# Editing an antibody Fv against a ubiquitin-like domain

The target, a ubiquitin-like domain-containing protein from Panagrolaimomorpha: MILFVKNERGVAMPIYLNPTDRVSMIWSEICYSEAINERQLANKSLFYNGKRLDRSKTLDESGLEHGAVVLLSAAR

The starting Fv: VH: QVQLQQSGAELARPGASVKLSCKATGYTFTGYQMQWVKQRPGQGMEWIGAILIPYGKTRYTQKFKGKATLTADKSSSTAFMQLRSLASEDSAVYYCARSPISYSLSTLDYWGQGTTLTVSS VL: QAVVTQESALTTSPGETVTLTCRSSTGAVTEYMVVNWVQEKPDHLFTGLIGGTSNRIPGVPARFSGSLIGDKAALTITGAQTEDEAIYFCALQADPIRVFGGGTKLTVL

The two are predicted to dock like this:
């Protein structure tokens, strides 16, 4: 599936994963694509439809579908 | 078991085009990307590019933009590389290699046997 | 234009630990680079070993490990075996593309 990770400035980044991959893979994709350390994201969370995503769940279990927009934000 | 079967050796003249194939078996073709590598004796390995199989999205090393075109046919589980405007420096062994669709785990886990291309006048 | 440099040849003995290194001309190899290690055995038999710096591909023997040492990527074989005699390539991600090193010929005697 394609996911779009949108930052607080409204810039979206496409990520390519399988539905059975875990949400933790979204974090890995952001870090490697942006060449940043996970520590630089320590104060941020991923949100989908207002819900904070759980790193241990699969994309399917989190209700993510192809073309979903996931928000990367410091907000809770 | 995962297998990547590449097309047979090619002999071509300068200025011609060739289309190399890589047939995948033993796994879900649309869950991966296919990457292509050029190997010349004494020149080491050059990464040509990759195709994200489910979406047809491609990326190439700058040297190969305009030289190589990567495509795939999902119904036959086959990836293709077309090389155009062939020259002597295109003579090499070309490999396809599978990798996971994710960028951070993009590793070349299974490889084809290689296709030898010879460009001669 | 990144150049990836590896030792051209190393010799080890069965049971010994050997470390192969992978250096980028553009600077330190960082945890943000996608580092791959690939083994070429005789008759063009290529096998992936490591992805993402240290992630062992499923089915790869535990004696193979990847890491960063100083400014280089490293492949360590702990307790080398005679079947580990091969050519080892590293590939580093430079921007959206991948660049291979020249390969290290490992001899196990």
């Amino acid at each position: 599936m394609i996911l779009f990770v949108k930052n607080e400035r409204g810039v979206a980044m496409p990520i390519y994963l399988n539905p059975t991959d875990r949400v933790s893979m979204i974090w890995s994709e952001i870090c490697y694509s942006e060449a940043i350390n996970e520590r630089q994201l320590a104060n941020k969370s991923l949100f989908y439809n207002g819900k904070r995503l759980d790193r241990s769940k699969t994309l399917d279990e989190s209700g993510l579908e192809h073309g979903a927009v996931v928000l990367l934000s410091a907000a809770r | 078991q995962v297998q990547l079967q590449q097309s047979g050796a090619e002999l071509a003249r300068p200025g011609a085009s060739v289309k190399l194939s890589c047939k995948a078996t033993g796994y879900t073709f649309t869950g991966y990307q296919m990457q292509w590598v050029k190997q010349r004796p004494g020149q080491g390995m050059e990464w040509i590019g990759a195709i994200l199989i489910p979406y047809g999205k491609t990326r190439y090393t700058q040297k190969f933009k305009g030289k190589a075109t990567l495509t795939a046919d999902k119904s036959s589980s086959t990836a293709f590389m077309q090389l155009r405007s062939l020259a002597s420096e295109d003579s090499a062994v070309y490999y396809c290699a599978r990798s996971p669709i994710s960028y951070s785990l993009s590793t070349l886990d299974y490889w084809g046997q290689g296709t030898t291309l010879t460009v001669s006048s | 234009q990144a150049v990836v440099t590896q030792e051209s040849a190393l010799t080890t003995s069965p049971g010994e630990t050997v470390t192969l290194t992978c250096r980028s001309s553009t600077g330190a190899v960082t945890e943000y680079m996608v580092v791959n290690w690939v083994q070429e055995k005789p008759d063009h038999l290529f096998t992936g070993l490591i992805g993402g710096t240290s992630n062992r591909i499923p089915g790869v023997p535990a004696r193979f490990s990847g890491s960063l040492i100083g400014d280089k990527a490293a492949l360590t074989i702990t307790g080398a075996q005679t079947e580990d005699e091969a050519i080892y390539f590293c590939a580093l991600q430079a921007d959206p593309i991948r660049v291979f090193g020249g390969g290290t010929k490992l001899t196990v005697l």

Heavy- and light-chain residues carry the prefixes H: and L:, and target residues have none. Numbering runs sequentially along each chain. All structures and binding effects here were computed, so read them as predictions rather than measurements.

The starting Fv straddled a strand and a helix. CDR-H2 lay against Y16 on the strand and the nearby N-terminus, while CDR-H1 reached N18. CDR-H3 bridged from the strand to M25, E29 and Y32 on the helix, and CDR-L1 covered Y32 and the loop from A35 to N37. Each mutant was built on, and compared with, the best design so far, which I call the template.

## 1. H:Y55E

H:Y55, in CDR-H2, packed against M1, I2, Y16 and H66 and hydrogen-bonded to the M1 backbone. With glutamate there, the binder probably held the target less tightly. The model gave no reliable pose, but a carboxylate was presumably a poor substitute for a ring on this largely nonpolar patch.

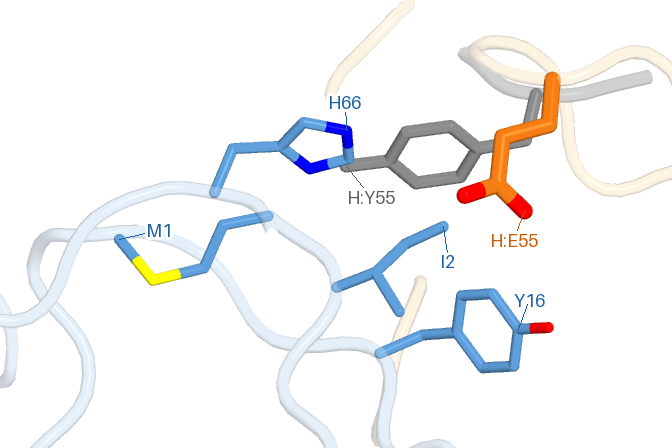
H:Y55E overlaid on the template's pose near M1, I2, Y16 and H66, with the old side chain gray, the new one orange and target residues blue. In every panel, a dashed line is a polar contact in that particular model; the description keeps to bonds found in a majority of the models.

## 2. H:S104N and L:V34A

H:S104, in CDR-H3, hydrogen-bonded to E29 and packed on S28 and Y32, while L:V34, in CDR-L1, also leaned on Y32. Introducing both edits lowered the predicted affinity and left the pose uncertain. Asparagine may have crowded the helix, or alanine may have left a gap beside Y32.

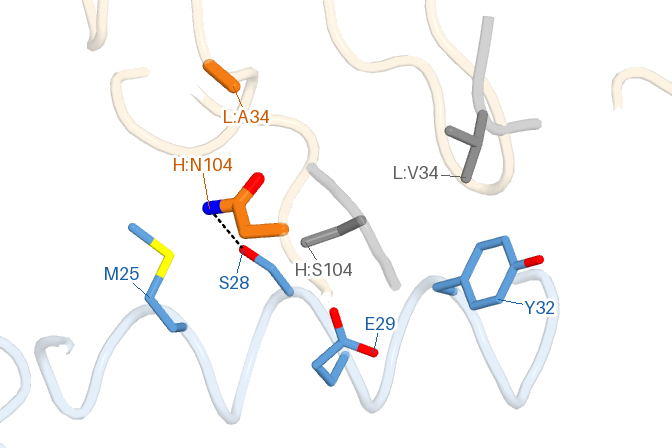
H:S104N and L:V34A with M25, S28, E29 and Y32.

## 3. H:L52M and H:S104W

H:L52, in CDR-H2, rested on Y16, and H:S104 sat against E29 and its neighbors. For this binder, the pair was predicted to hinder binding. No dependable pose emerged. I suspect tryptophan was too bulky for the serine's place, though the methionine could have contributed.

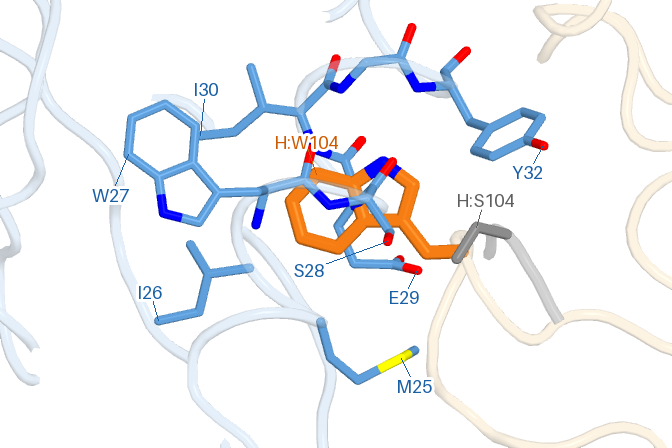
H:S104W overlaid on the template's pose beside the stretch from M25 to Y32.

## 4. H:I101K

H:I101, in CDR-H3, packed on Y16 and L17. Honestly, the lysine mutant looked like a step backward in the model. It could not be placed with confidence, perhaps because this arrangement pushed a charge against nonpolar surface.

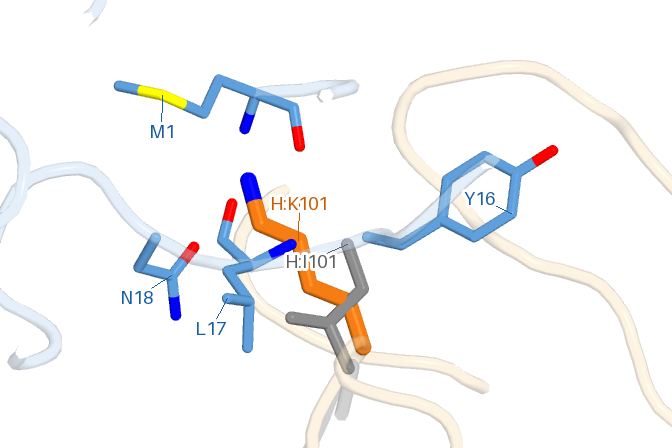
H:I101K overlaid on the template's pose near Y16, L17 and N18.

## 5. H:Y55K and L:Y32V

H:Y55 covered the patch around I2 and Y16. At the other end of the site, L:Y32 packed on A35, I36 and N37 and hydrogen-bonded to the N37 backbone. The double mutant was expected to bind less tightly, and its pose was unresolved. Losing either broad ring could have accounted for that.

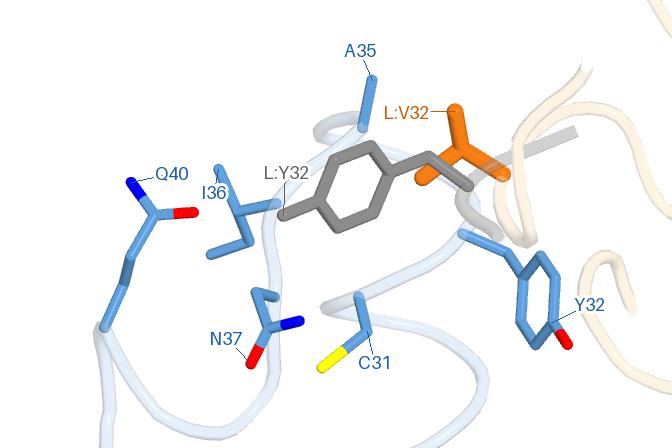
L:Y32V overlaid on the template's pose near C31, Y32, A35, I36 and N37.

## 6. H:G31L and H:L105V

H:G31, in CDR-H1, made a backbone hydrogen bond to N18, and H:L105, in CDR-H3, packed on M25. Introducing these edits raised the predicted affinity, and the mutant became the template.

H:L31 kept the backbone bond and added packing on N18, while H:V105 still reached M25. Elsewhere, H:Y103 gained packing on Y16, H:S104 on E29 and L:Y32 on C31, although H:Y55 left H66 and H:K57 lost its hydrogen bond to Y16. The Fv seemed to sit more snugly, but I could not credit either edit alone.

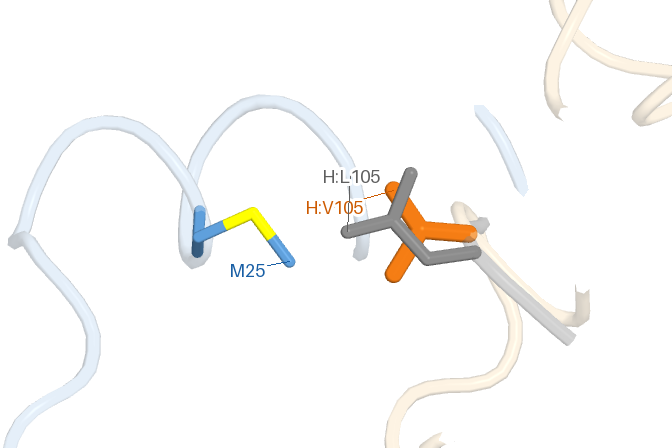
H:L105V beside M25.

## 7. H:I101K

The lysine edit was tried on the new template, where H:I101 still lay on Y16 and L17. For this binder, it was predicted to hinder binding severely. Again there was no trustworthy pose, consistent with a charge fitting poorly while this position faced both residues.

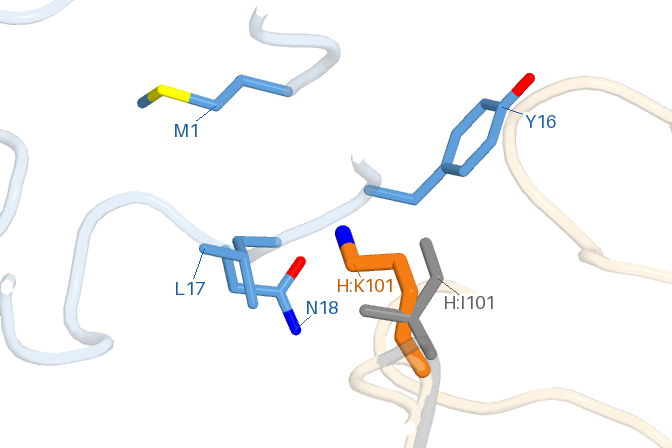
H:I101K overlaid on the template's pose, with M1, Y16, L17 and N18.

## 8. H:S102R

H:S102, in CDR-H3, only grazed Y16, L17, M25 and E29, between strand and helix. The arginine mutant looked like a large step backward in the prediction, with no settled pose. Acidic residues were nearby, but the long side chain may have lacked room with the Fv seated this way.

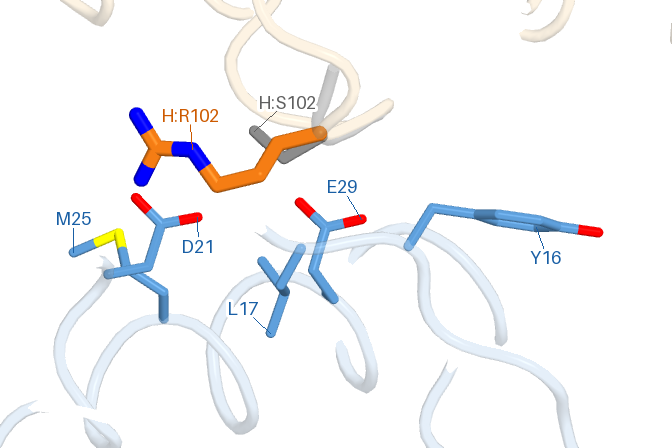
H:S102R among Y16, L17, D21, M25 and E29.

## 9. H:L31Y

H:L31 packed on N18 and bonded to it through the backbone. Tyrosine probably left the binder holding the target more tightly, and it was carried forward. The N18 contacts persisted, and H:K57 regained its hydrogen bond to Y16. A flat ring may have covered the asparagine better, though the contacts changed too little to say.

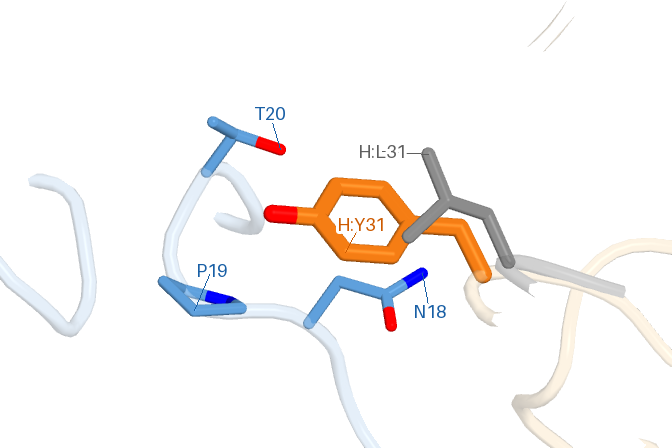
H:L31Y beside N18, P19 and T20.

## 10. H:K57I and H:S102R

H:K57, in CDR-H2, hydrogen-bonded to Y16, while H:S102 still only skimmed the surface between strand and helix. Introducing the pair raised the computed affinity, making this the template.

The pose shifted. H:I57 packed on F4 and P14, a good match for a branched hydrocarbon. H:R102 formed a salt bridge with D21, hydrogen-bonded to the Y16 backbone and lay along L17 and E29. H:L52 moved from Y16 to P14, H:Y55 recovered H66, H:Y103 reached M13, and H:Y31 let go of N18.

Arginine alone had scored very poorly on the preceding template, so I inferred that it needed the new seating, which H:I57 and perhaps H:Y31 allowed.

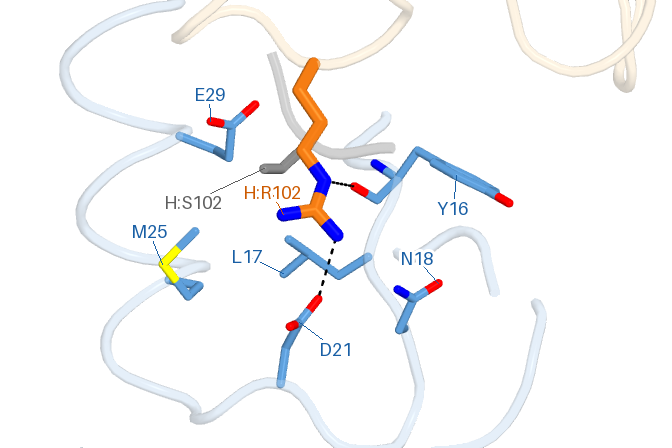
H:S102R with Y16, L17, N18, D21, M25 and E29.

## 11. H:Y55K and H:R102K

H:Y55 now packed on I2, Y16 and H66, and H:R102 linked D21 to the Y16 backbone. For this binder, the two lysines were predicted to hinder binding badly, and no clear pose remained. Lysine kept the charge at H:102 but lacked arginine's branched set of hydrogen-bond donors. The loss of the H:Y55 ring was an equally plausible cause.

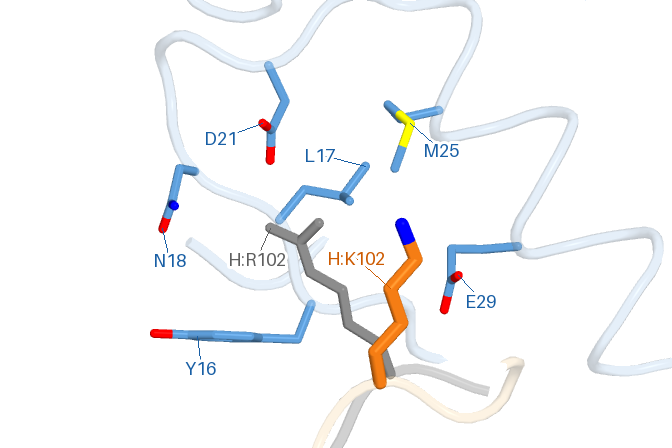
H:R102K overlaid on the template's pose near Y16, L17, D21 and E29.

## 12. L:Y32N

L:Y32 spread across C31, Y32, A35, I36 and N37, where the helix ran into the loop. In the model, the asparagine mutant looked like a major step backward and had no convincing pose. A small polar amide probably could not cover this broad, fairly nonpolar surface.

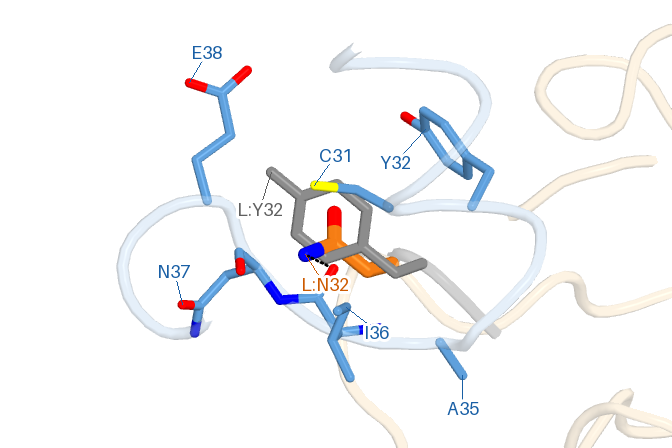
L:Y32N near C31, Y32, A35, I36 and N37.

## 13. L:D95N

L:D95, in CDR-L3, brushed S33 and E34. With asparagine there, the binder was predicted to hold the target much less tightly. The same marginal contacts remained, so they did not explain the result. If anything, I would have expected removing a negative charge near E34 to help.

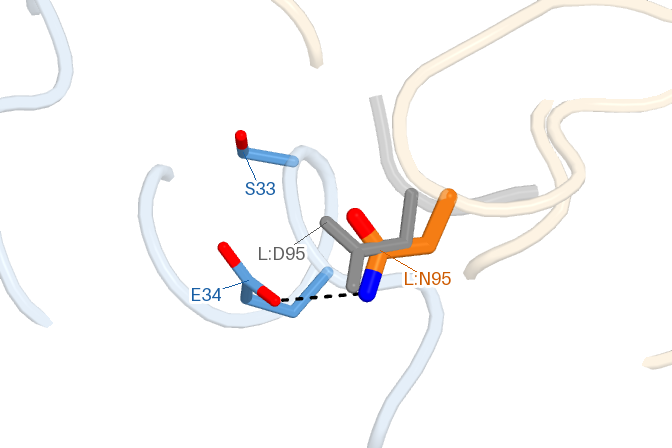
L:D95N beside S33 and E34.

## 14. L:Y32L

This edit put leucine in place of L:Y32, which covered the surface from C31 to N37. Introducing it lowered the predicted affinity. Leucine touched the same residues, and L:Q93 gained a hydrogen bond to the backbone of the target's Y32. The penalty was milder than with asparagine, suggesting that nonpolar character did part of the job and the larger ring did it better.

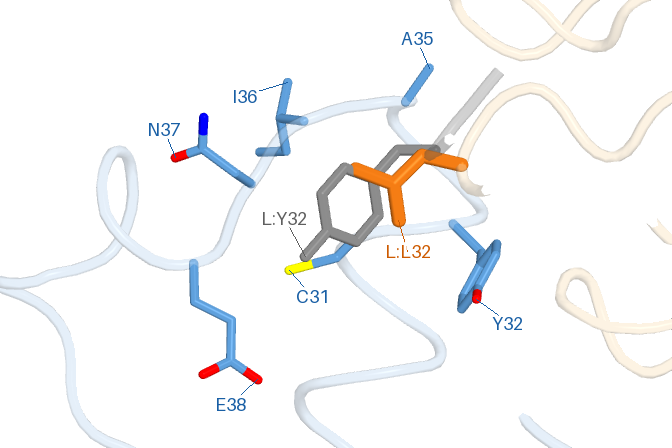
L:Y32L against C31, Y32, A35, I36 and N37.

## 15. H:I101K

In the current template, H:I101 packed on Y16 but no longer on L17. For this binder, lysine was predicted to help binding, and it was kept.

H:K101 also packed on Y16 and made no new salt bridge, so the contacts gave no direct reason for the gain. The same edit had fared poorly twice before the pose shifted. Possibly the position had become more exposed, letting the lysine's methylenes lie on the ring with its charge in solvent.

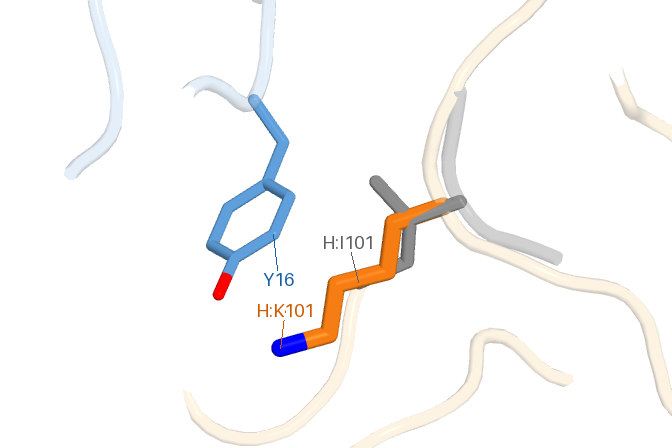
H:I101K against Y16.

## 16. H:S104Y

H:S104 hydrogen-bonded to E29 through both backbone and side chain, and packed on Y32. Honestly, the tyrosine mutant looked like a big step backward in the calculation, and its pose was unreliable. This single edit supported what the earlier pairs had suggested, that there was room here only for something small.

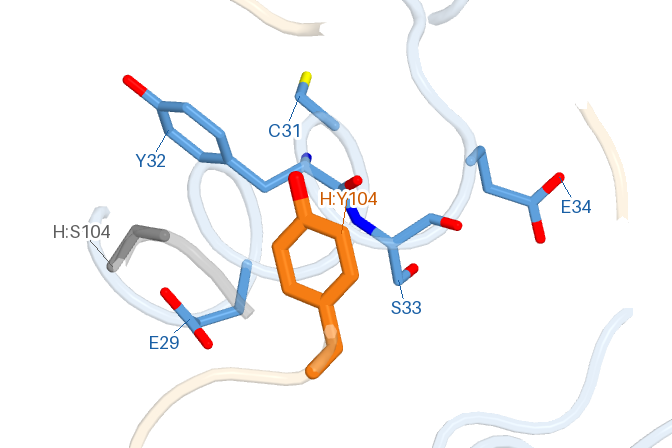
H:S104Y overlaid on the template's pose near E29, C31, Y32 and S33.

## 17. H:Y103S and H:S104N

H:Y103 packed on M13, E29, Y32 and S33, and hydrogen-bonded to the P14 backbone and, through its own backbone, to E29. H:S104 held E29 alongside it. The double mutant probably bound far less tightly, and the model could not place it securely. Serine could hardly have spanned strand and helix as the ring did, and asparagine may have added crowding.

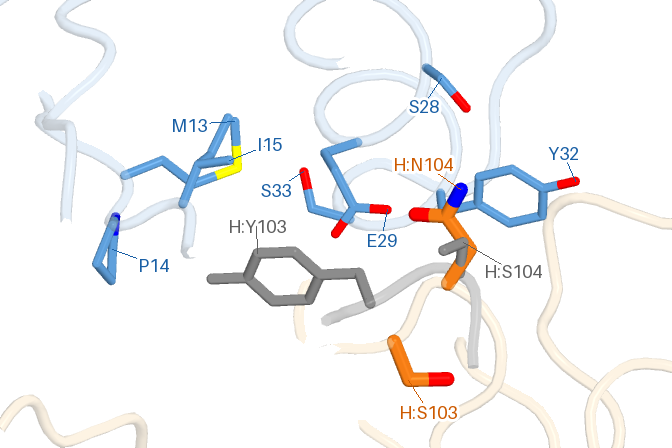
H:Y103S and H:S104N overlaid on the template's pose near M13, P14, E29, Y32 and S33.

## 18. H:L52K and H:R102N

H:L52 made only glancing contact with I2 and P14, whereas H:R102 engaged Y16, L17, D21 and E29. Introducing these edits sharply lowered the predicted affinity and left the pose in doubt. Asparagine was short and uncharged, so it could not have kept the D21 salt bridge. A lysine beside nonpolar residues may also have hurt.

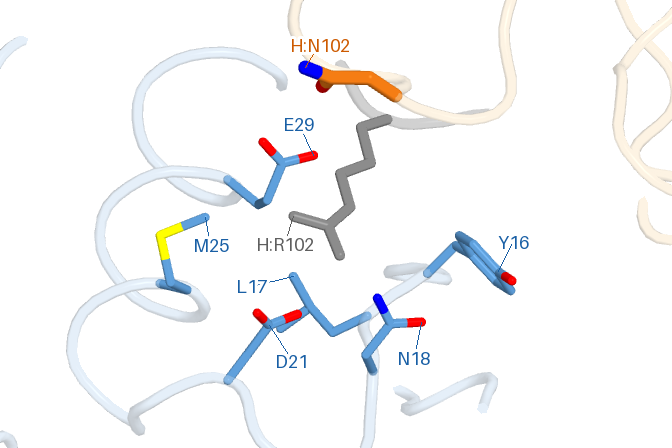
H:R102N overlaid on the template's pose near Y16, L17, D21 and E29.

## The best design

Mutant 15 was the best overall, with a confidently modeled interface and far better predicted binding than the start. It carried H:G31Y, H:K57I, H:I101K, H:S102R and H:L105V.

Its sequence: VH: QVQLQQSGAELARPGASVKLSCKATGYTFTYYQMQWVKQRPGQGMEWIGAILIPYGITRYTQKFKGKATLTADKSSSTAFMQLRSLASEDSAVYYCARSPKRYSVSTLDYWGQGTTLTVSS VL: QAVVTQESALTTSPGETVTLTCRSSTGAVTEYMVVNWVQEKPDHLFTGLIGGTSNRIPGVPARFSGSLIGDKAALTITGAQTEDEAIYFCALQADPIRVFGGGTKLTVL

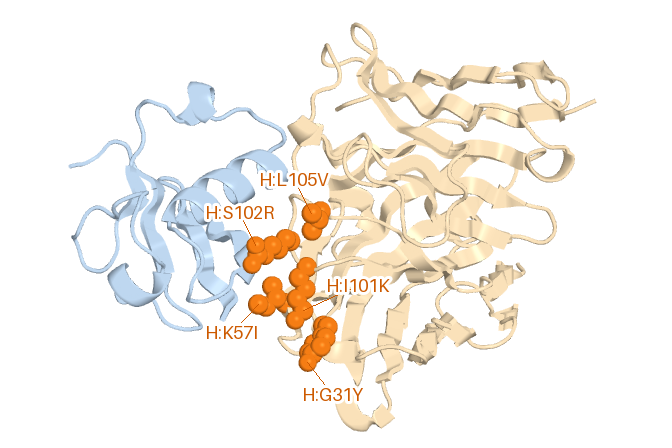
The final complex, with the target pale blue, the binder pale orange and side chains that differ from the start as orange spheres.

## What this target wants

The predictions favored a binder that tied the strand to the helix through CDR-H3. That meant arginine at H:102 reaching D21 and the Y16 backbone, tyrosine at H:103 spanning both elements, and a small serine at H:104 bonding to E29. Tyrosines were favored on both flanks, with H:Y55 on I2, Y16 and H66, and L:Y32 over the end of the helix. A nonpolar H:I57 suited F4 and P14, while L:E31, L:V34 and L:Q93 gathered around the target's Y32. The evidence for H:Y103 and H:I57 came only from paired edits.

The models argued against charge at H:55, bulk at H:104, smaller side chains at L:32 and, for no evident reason, asparagine at L:95. Arginine at H:102 and lysine at H:101 were favored only in the shifted pose, with H:I57 present, so neither should be expected to help without that context.